Q: The target is an anti-sigma factor antagonist from Paracoccaceae, possibly just one domain of it.

Target sequence: MNLTVTSDTCKTVVKIEDRRLDAAISTRFKDRMRQIVSKCKNQVTLDMRQVDFMDSSGLGAMIAVHKAMPAGVPLILSGLTPNVGRVFKLTRMDTVFVIEDSSDLKREAG

Starting design, a 76-residue minibinder: PSKKLKKAAKDLQKALKKLIKAFKKMKKVKKTGDEKAIKEVDKIEDKLIPELVAALGAFQRQNAKEEREERRQHNQ

Structure prediction before any mutation:
Amino acid sequence: MNLTVTSDTCKTVVKIEDRRLDAAISTRFKDRMRQIVSKCKNQVTLDMRQVDFMDSSGLGAMIAVHKAMPAGVPLILSGLTPNVGRVFKLTRMDTVFVIEDSSDLKREAG
Amino acid sequence: PSKKLKKAAKDLQKALKKLIKAFKKMKKVKKTGDEKAIKEVDKIEDKLIPELVAALGAFQRQNAKEEREERRQHNQ
């Protein structure tokens, strides 16, 4: 399980390097994220652009991370792939999580 | 979709509604600062999350089974 953490004065970006968010890594992902977010005072963006599969265990870990967010520290999901996005939509978790449109990121980068 | 897949979808929606309701309650009780109420809702969330995970897993398994059967029939 591999996370890349980048911080500046305005936000923390956590990139999930794994291609699959499933039962094999969900517990370690949840525990690592809880440690990371417990120290955050500002916005946390979870970059998921390399994640092309998420099962129910992965969603459970995502929800646990949502619960672990400090008061006033927003969690933003970025770069959801189609397969992962479908899980969020199917479960209405797209109404619970703040999901950033990847097209906005492409426009700023281009 | 089959009757089995429709039932799995209904079970998933029920688990989802319960969890979303608990999330809304947590948002409300956190504004009060009532630590006992916050702890009670936290326990409710902790019980509901495995239920949602189980319902999602059951739905995904049934859906994959039906997609596999449709591909097999189509390829014959």

How does this binder sit?

A: The structures and binding effects are all computed, not measured, and may be mistaken. Two binder helices meet the target. On the first, L12 touches target L90, L16 lies against target T91 and R92, and F23 meets target V96.

On the second, D42, E45 and D46 form salt bridges with target K67, and I49 rests on target I63. Binder V53 touches target S56 and makes a backbone hydrogen bond with it, L56 covers target S56, L59 and T91, and F59 leans on target L90.

Q: Is F23D predicted to weaken or strengthen the binder's grip?

A: To weaken it greatly, so the starting design remains the parent sequence. The aspartate hydrogen-bonds to target H66, and binder L19 reaches target I63, but the ring's contact with target V96 is gone. A small charged group is probably a poor cover for that nonpolar surface.

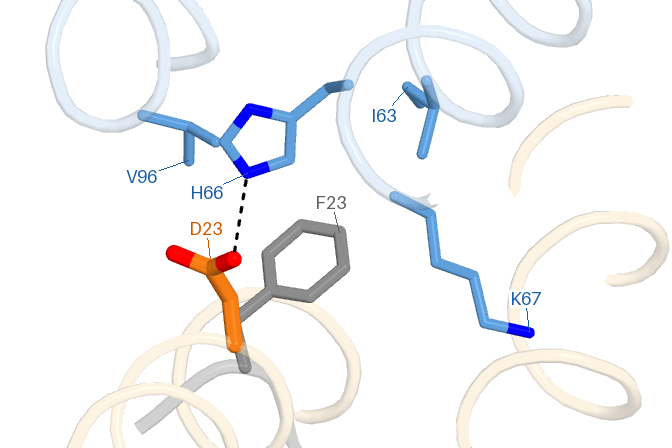
F23D beside target I63, H66, K67 and V96, with the old side chain gray, the new one orange and target residues blue. Throughout, dashed lines are the polar contacts of just the one model drawn; the description keeps to bonds found in a majority of the models.

Q: Does the I49T mutant lose predicted affinity?

A: No, it gains affinity in the model and becomes the parent sequence. Threonine rests on target I63 just as isoleucine does, so the contacts don't explain the gain. A smaller, partly polar side chain may simply fit this spot more comfortably.

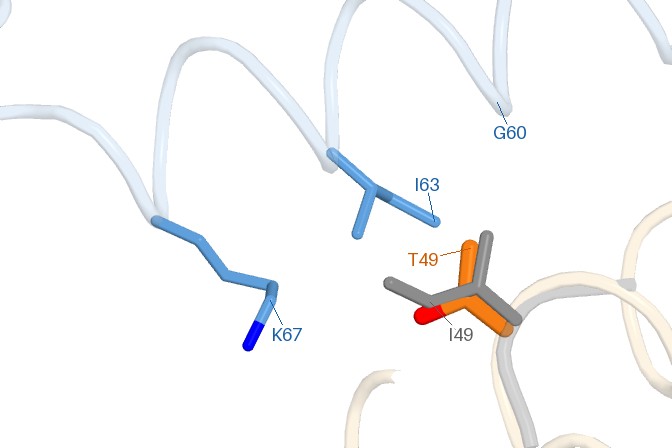
I49T with target G60, I63 and K67.

Q: Would the predictions prefer L16A over the parent sequence?

A: Yes, it is expected to bind better, and it is carried forward alongside I49T. Alanine keeps leucine's contacts with target T91 and R92. Meanwhile binder Q13 gains a hydrogen bond to the backbone of target L90, and binder L52 meets target L59 and M93. Removing bulk plausibly lets the neighbors settle closer.

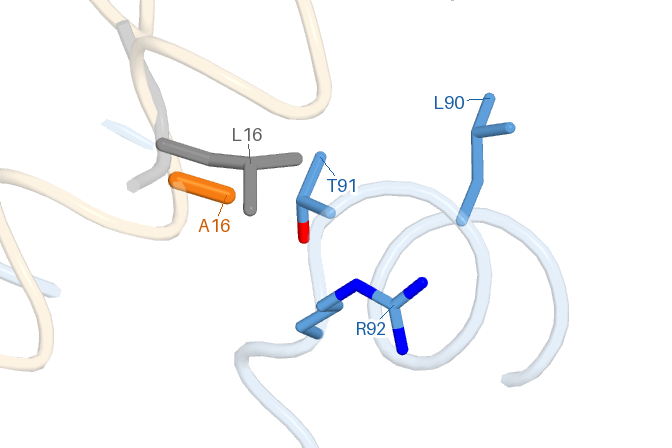
L16A with target L90, T91 and R92.

Q: Suppose Q13L is introduced. What happens to predicted binding?

A: Probably very little, and Q13 stays. Glutamine hydrogen-bonds to target R92 and the backbone of target L90, whereas leucine only lies against R92. Either that nonpolar contact compensates, or the bonds contribute little.

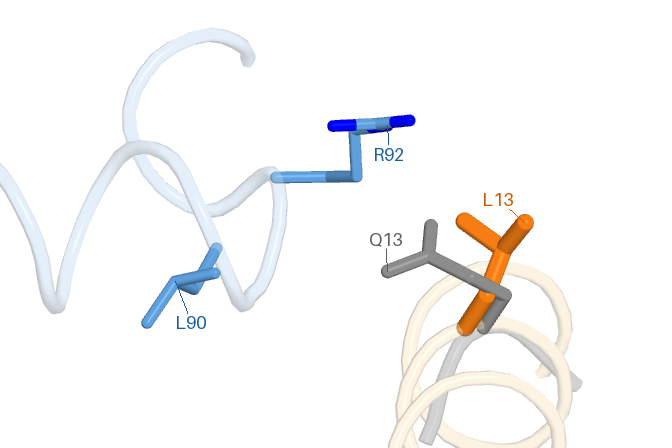
Q13L with target L90 and R92.

Q: Does L19P loosen or tighten the modelled grip?

A: It loosens it sharply and is dropped. Leucine only grazes target I63 and M93, and proline makes no lasting contact, but the whole binder shifts. Binder Q13 loses its bond to the backbone of target L90, F23 leaves target H66, and D42 loses its salt bridge to target K67. New contacts with target L90 and V96 don't make up for this. Proline lacks the backbone NH that a helix relies on, so it probably distorts the first helix.

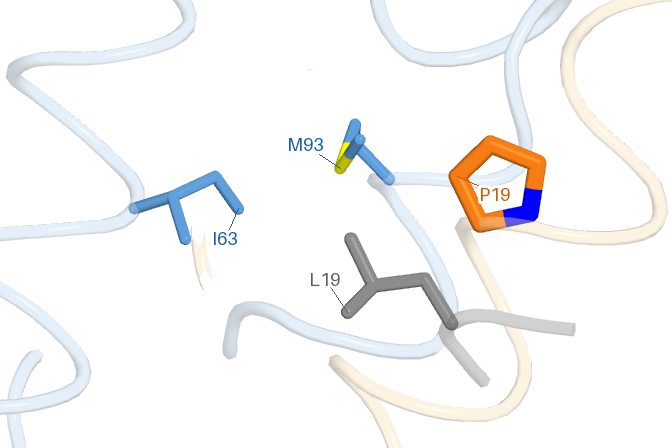
L19P with target I63 and M93.

Q: Is the Q60I mutant expected to lose affinity?

A: No, predicted affinity is preserved, and the parent sequence stands. Glutamine just skims target M54, D55, S56 and V87. Isoleucine holds none of them, though binder L52 picks up target T91. Those glancing contacts seem dispensable.

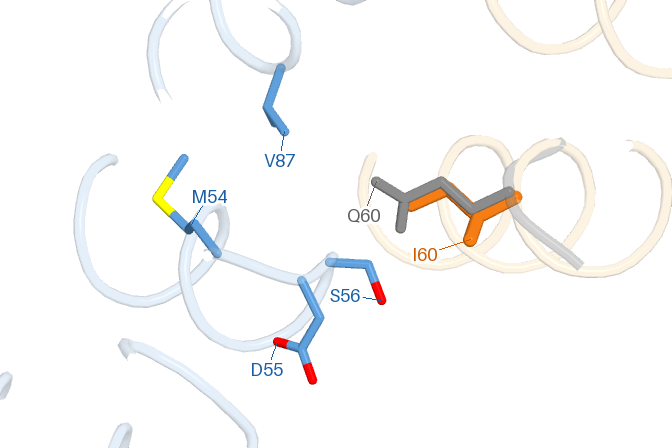
Q60I with target M54, D55, S56 and V87.

Q: Would L52R be favored over the parent sequence?

A: No, the parent sequence is predicted to bind far better. Arginine keeps leucine's contacts with target L59 and M93, and also touches target T91 and hydrogen-bonds to its backbone. Binder L56 gains target V87, while I20 loses target M93. Despite the added contacts, placing a long, charged side chain among nonpolar residues is probably costly, since it must give up surrounding water.

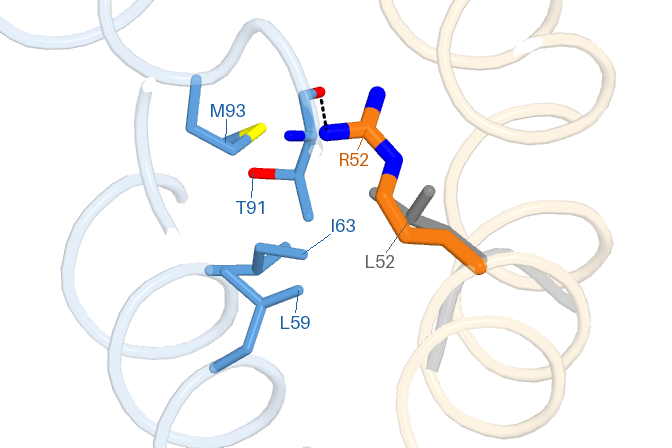
L52R with target L59, I63, T91 and M93.

Q: If G57Q goes in, what becomes of binding?

A: Hardly any difference is predicted, so glycine is retained. Both residues only brush target S56. Glutamine generally suits a helix better than glycine, but that brings no visible benefit here.

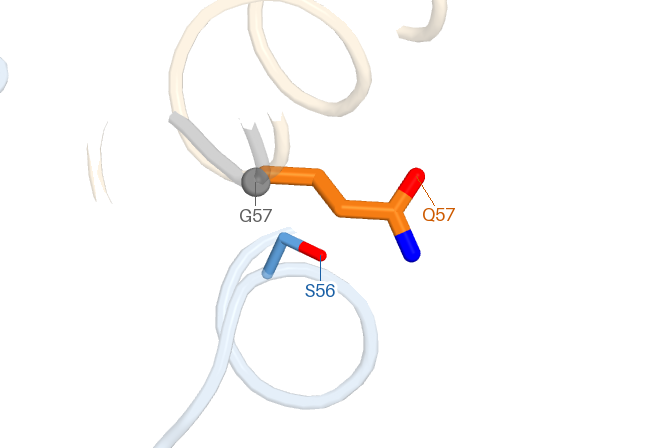
G57Q with target S56.

Q: Should we expect A16Y to weaken or strengthen the grip?

A: The model has it weakening, so alanine stays. Alanine touches target T91 and R92, while tyrosine reaches target L59, T91 and M93. Binder Q13, I20 and F23 gain contacts, but L52 loses target L59 and M93, and D42 loses its backbone hydrogen bond with target K67. The ring seems to crowd out L52, which fits with leucine also faring worse than alanine at position 16.

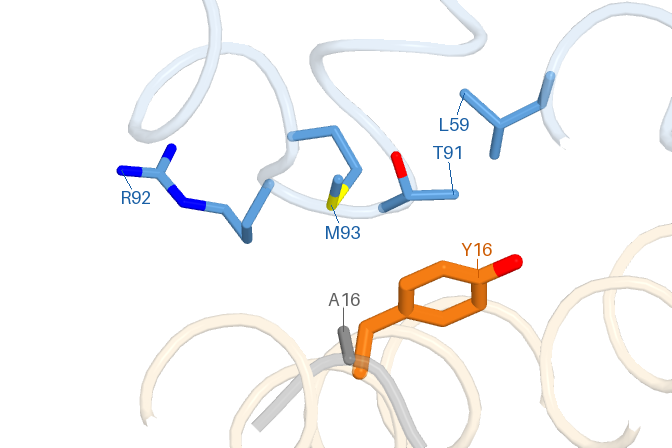
A16Y with target L59, T91, R92 and M93.

Q: Does L52V cost any computed affinity?

A: No, it holds about level, and the parent sequence is kept. Leucine lies against target L59 and M93, whereas the shorter valine scarcely reaches L59. Losing that packing appears much cheaper than introducing arginine.

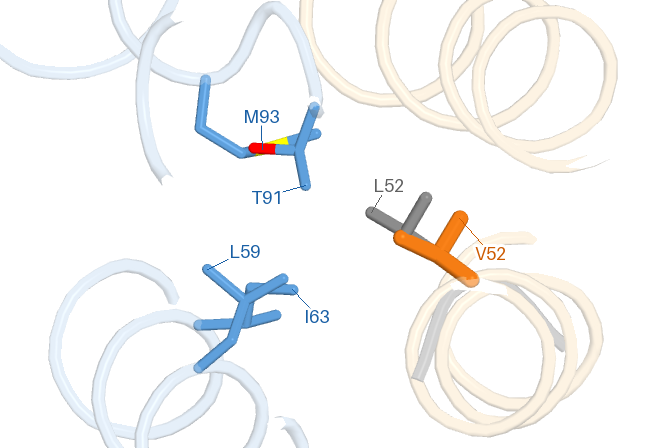
L52V with target L59, I63, T91 and M93.

Q: Would the A16V mutant be preferred for engaging the target?

A: No, neither it nor the parent sequence is predicted to bind better, so alanine remains. Valine touches target T91 and R92 as alanine does, although binder L52 loses target L59 and M93. There seems to be room for valine, with leucine and tyrosine too bulky. Since the L52 contacts vanish here without penalty, their loss alone is unlikely to explain the tyrosine result.

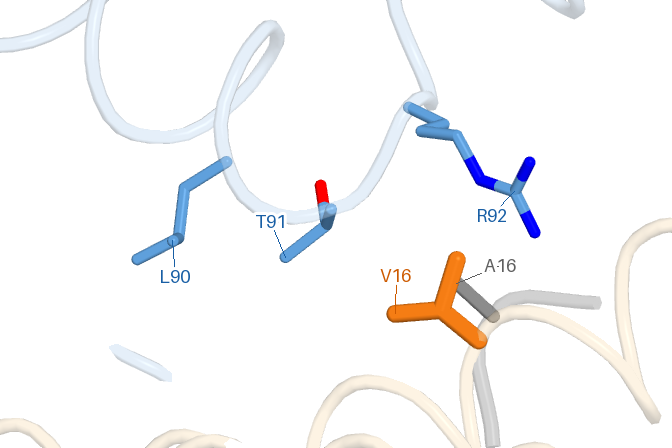
A16V with target L90, T91 and R92.

Q: Suppose the change is K7R. What does binding do?

A: It is expected to stay much the same, and the change is not adopted. Neither side chain has a stable contact with the target, and the positive charge is conserved.

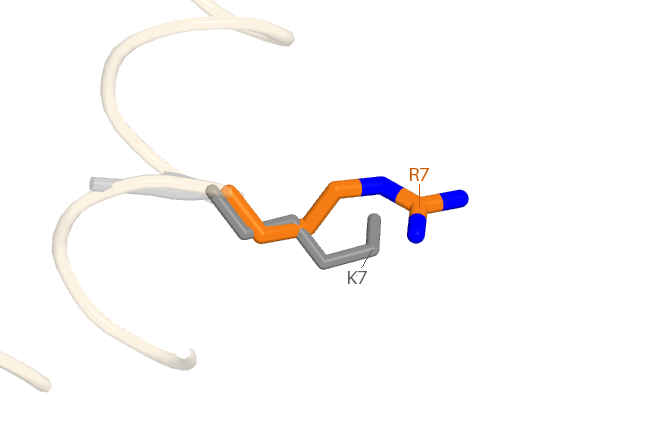
K7R, with no target residue near enough to be drawn.

Q: Does D42S strengthen or weaken the predicted hold?

A: Neither, it is essentially unchanged, and D42 stays. Serine keeps the backbone hydrogen bond with target K67 and replaces the salt bridge with an ordinary hydrogen bond. Binder E45 and D46 still offer that lysine negative charge, which may be why this one can be spared.

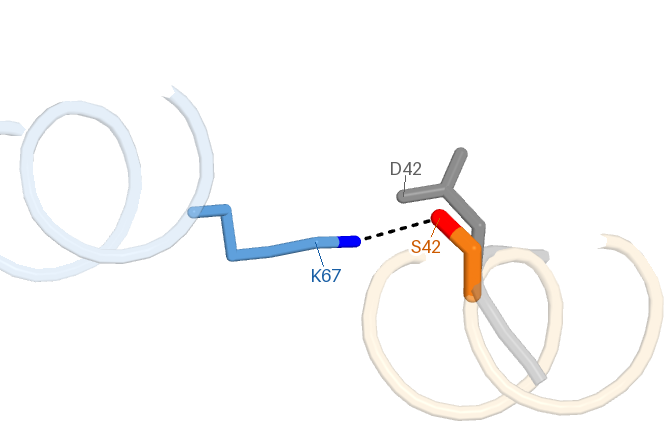
D42S with target K67.

Q: Does the L19H mutant lose affinity in the model?

A: Yes, predicted affinity falls, and leucine is kept. Where leucine lightly touches target I63 and M93, histidine presses against M93. Binder K17, L52 and L56 gain contacts, but I20 loses target M93, D42 loses its backbone bond with target K67, and E45 no longer lies against that lysine. With proline also unfavorable, the inference is that leucine helps position its neighbors despite touching little itself.

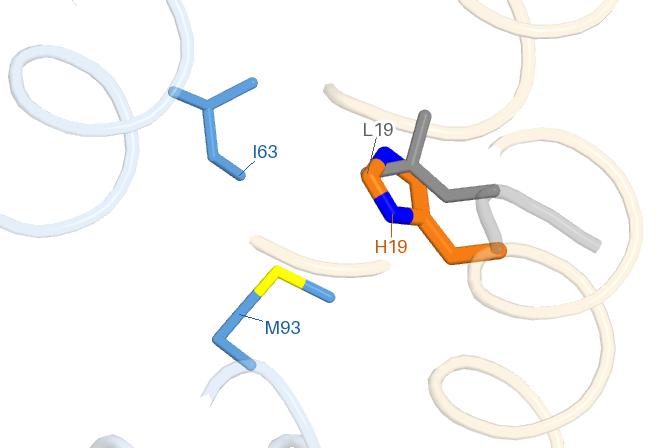
L19H with target I63 and M93.

Q: Would F59Y be chosen over the parent sequence?

A: No, their predicted binding is about equal, so F59 remains. Both rings rest on target L90, and the added hydroxyl finds no hydrogen-bond partner on the target.

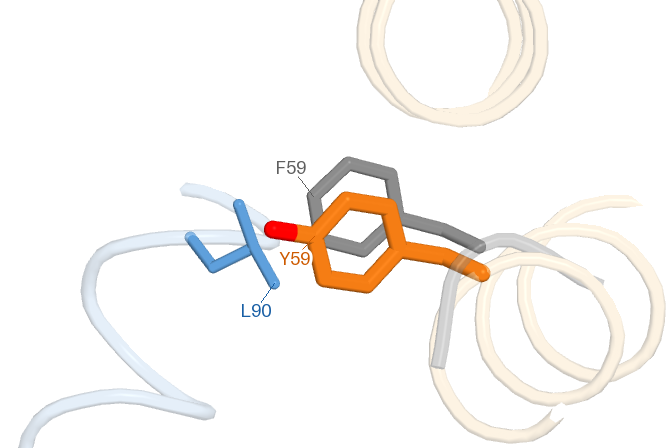
F59Y with target L90.

Q: And if G57K is introduced, what happens to binding?

A: Little difference is expected, and the parent sequence carries on. Lysine, like glycine and glutamine, only skims target S56. This position seems to sit at the rim, where added length and charge are tolerated.

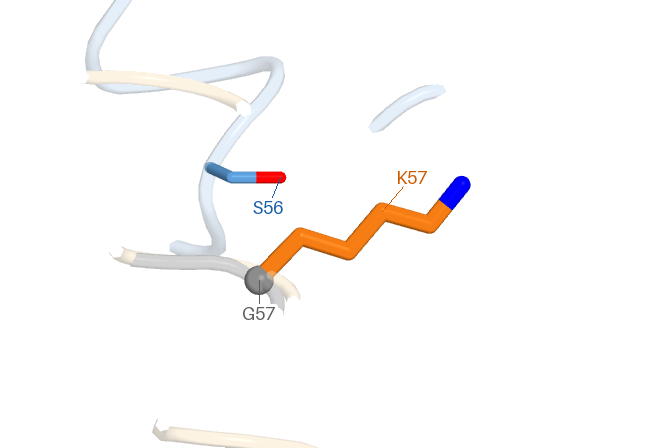
G57K with target S56.

Q: Is L52A predicted to weaken or strengthen the grip?

A: Neither, so leucine is retained. Alanine gives up the contacts with target L59 and M93, while binder L19 meets target M93, I20 meets target V96, and F23 meets target I63. These neighbors may compensate. Together with valine and arginine, this suggests that position 52 can shrink but copes badly with a long, charged side chain.

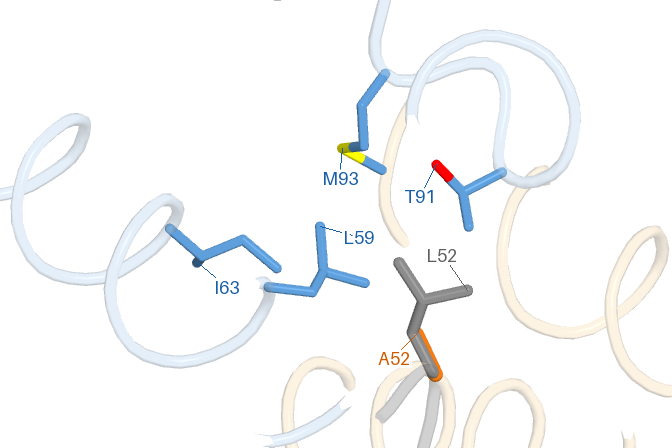
L52A with target L59, I63, T91 and M93.

Q: Which design comes out best overall?

A: The one carrying I49T and L16A. It is predicted to bind far better than the starting design, and its modelled interface is a confident one.

Final design: PSKKLKKAAKDLQKAAKKLIKAFKKMKKVKKTGDEKAIKEVDKIEDKLTPELVAALGAFQRQNAKEEREERRQHNQ

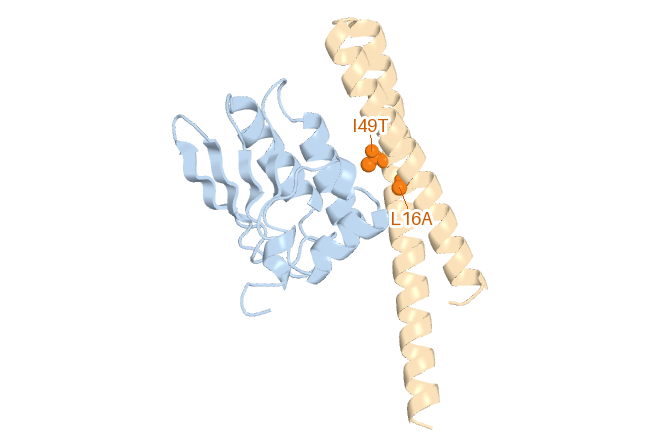
The whole final complex, with the target pale blue, the binder pale orange and the side chains that differ from the start as orange spheres.

Q: What does this target want from a binder?

A: The predictions favor a largely nonpolar face with modest side chains at the tight spots. At binder position 16, against target T91 and R92, they prefer alanine and tolerate valine. At position 49, against target I63, they prefer threonine to isoleucine. They also favor keeping F23 over target H66, M93 and V96, and L19 as a likely support for the first helix. Position 52, beside target L59 and M93, accepts leucine, valine or alanine, and position 59 accepts phenylalanine or tyrosine against target L90.

The other nonpolar contacts come from binder L12 on target L90, I20 on target R92 and M93, V53 on target S56, and L56 on target S56, L59 and T91. Binder D42, E45 and D46 surround target K67 with negative charge. Of these residues only D42 is varied, and serine serves about as well, so the importance of the rest is inferred from structure alone. Binder positions 7, 13, 57 and 60 tolerate the changes tried.

The predictions argue against aspartate at binder position 23, arginine at 52, proline or histidine at 19, and leucine or tyrosine at 16. Extra contacts are no guarantee of better predicted binding: on this surface, a side chain's size and polarity appear to matter more than how much it touches.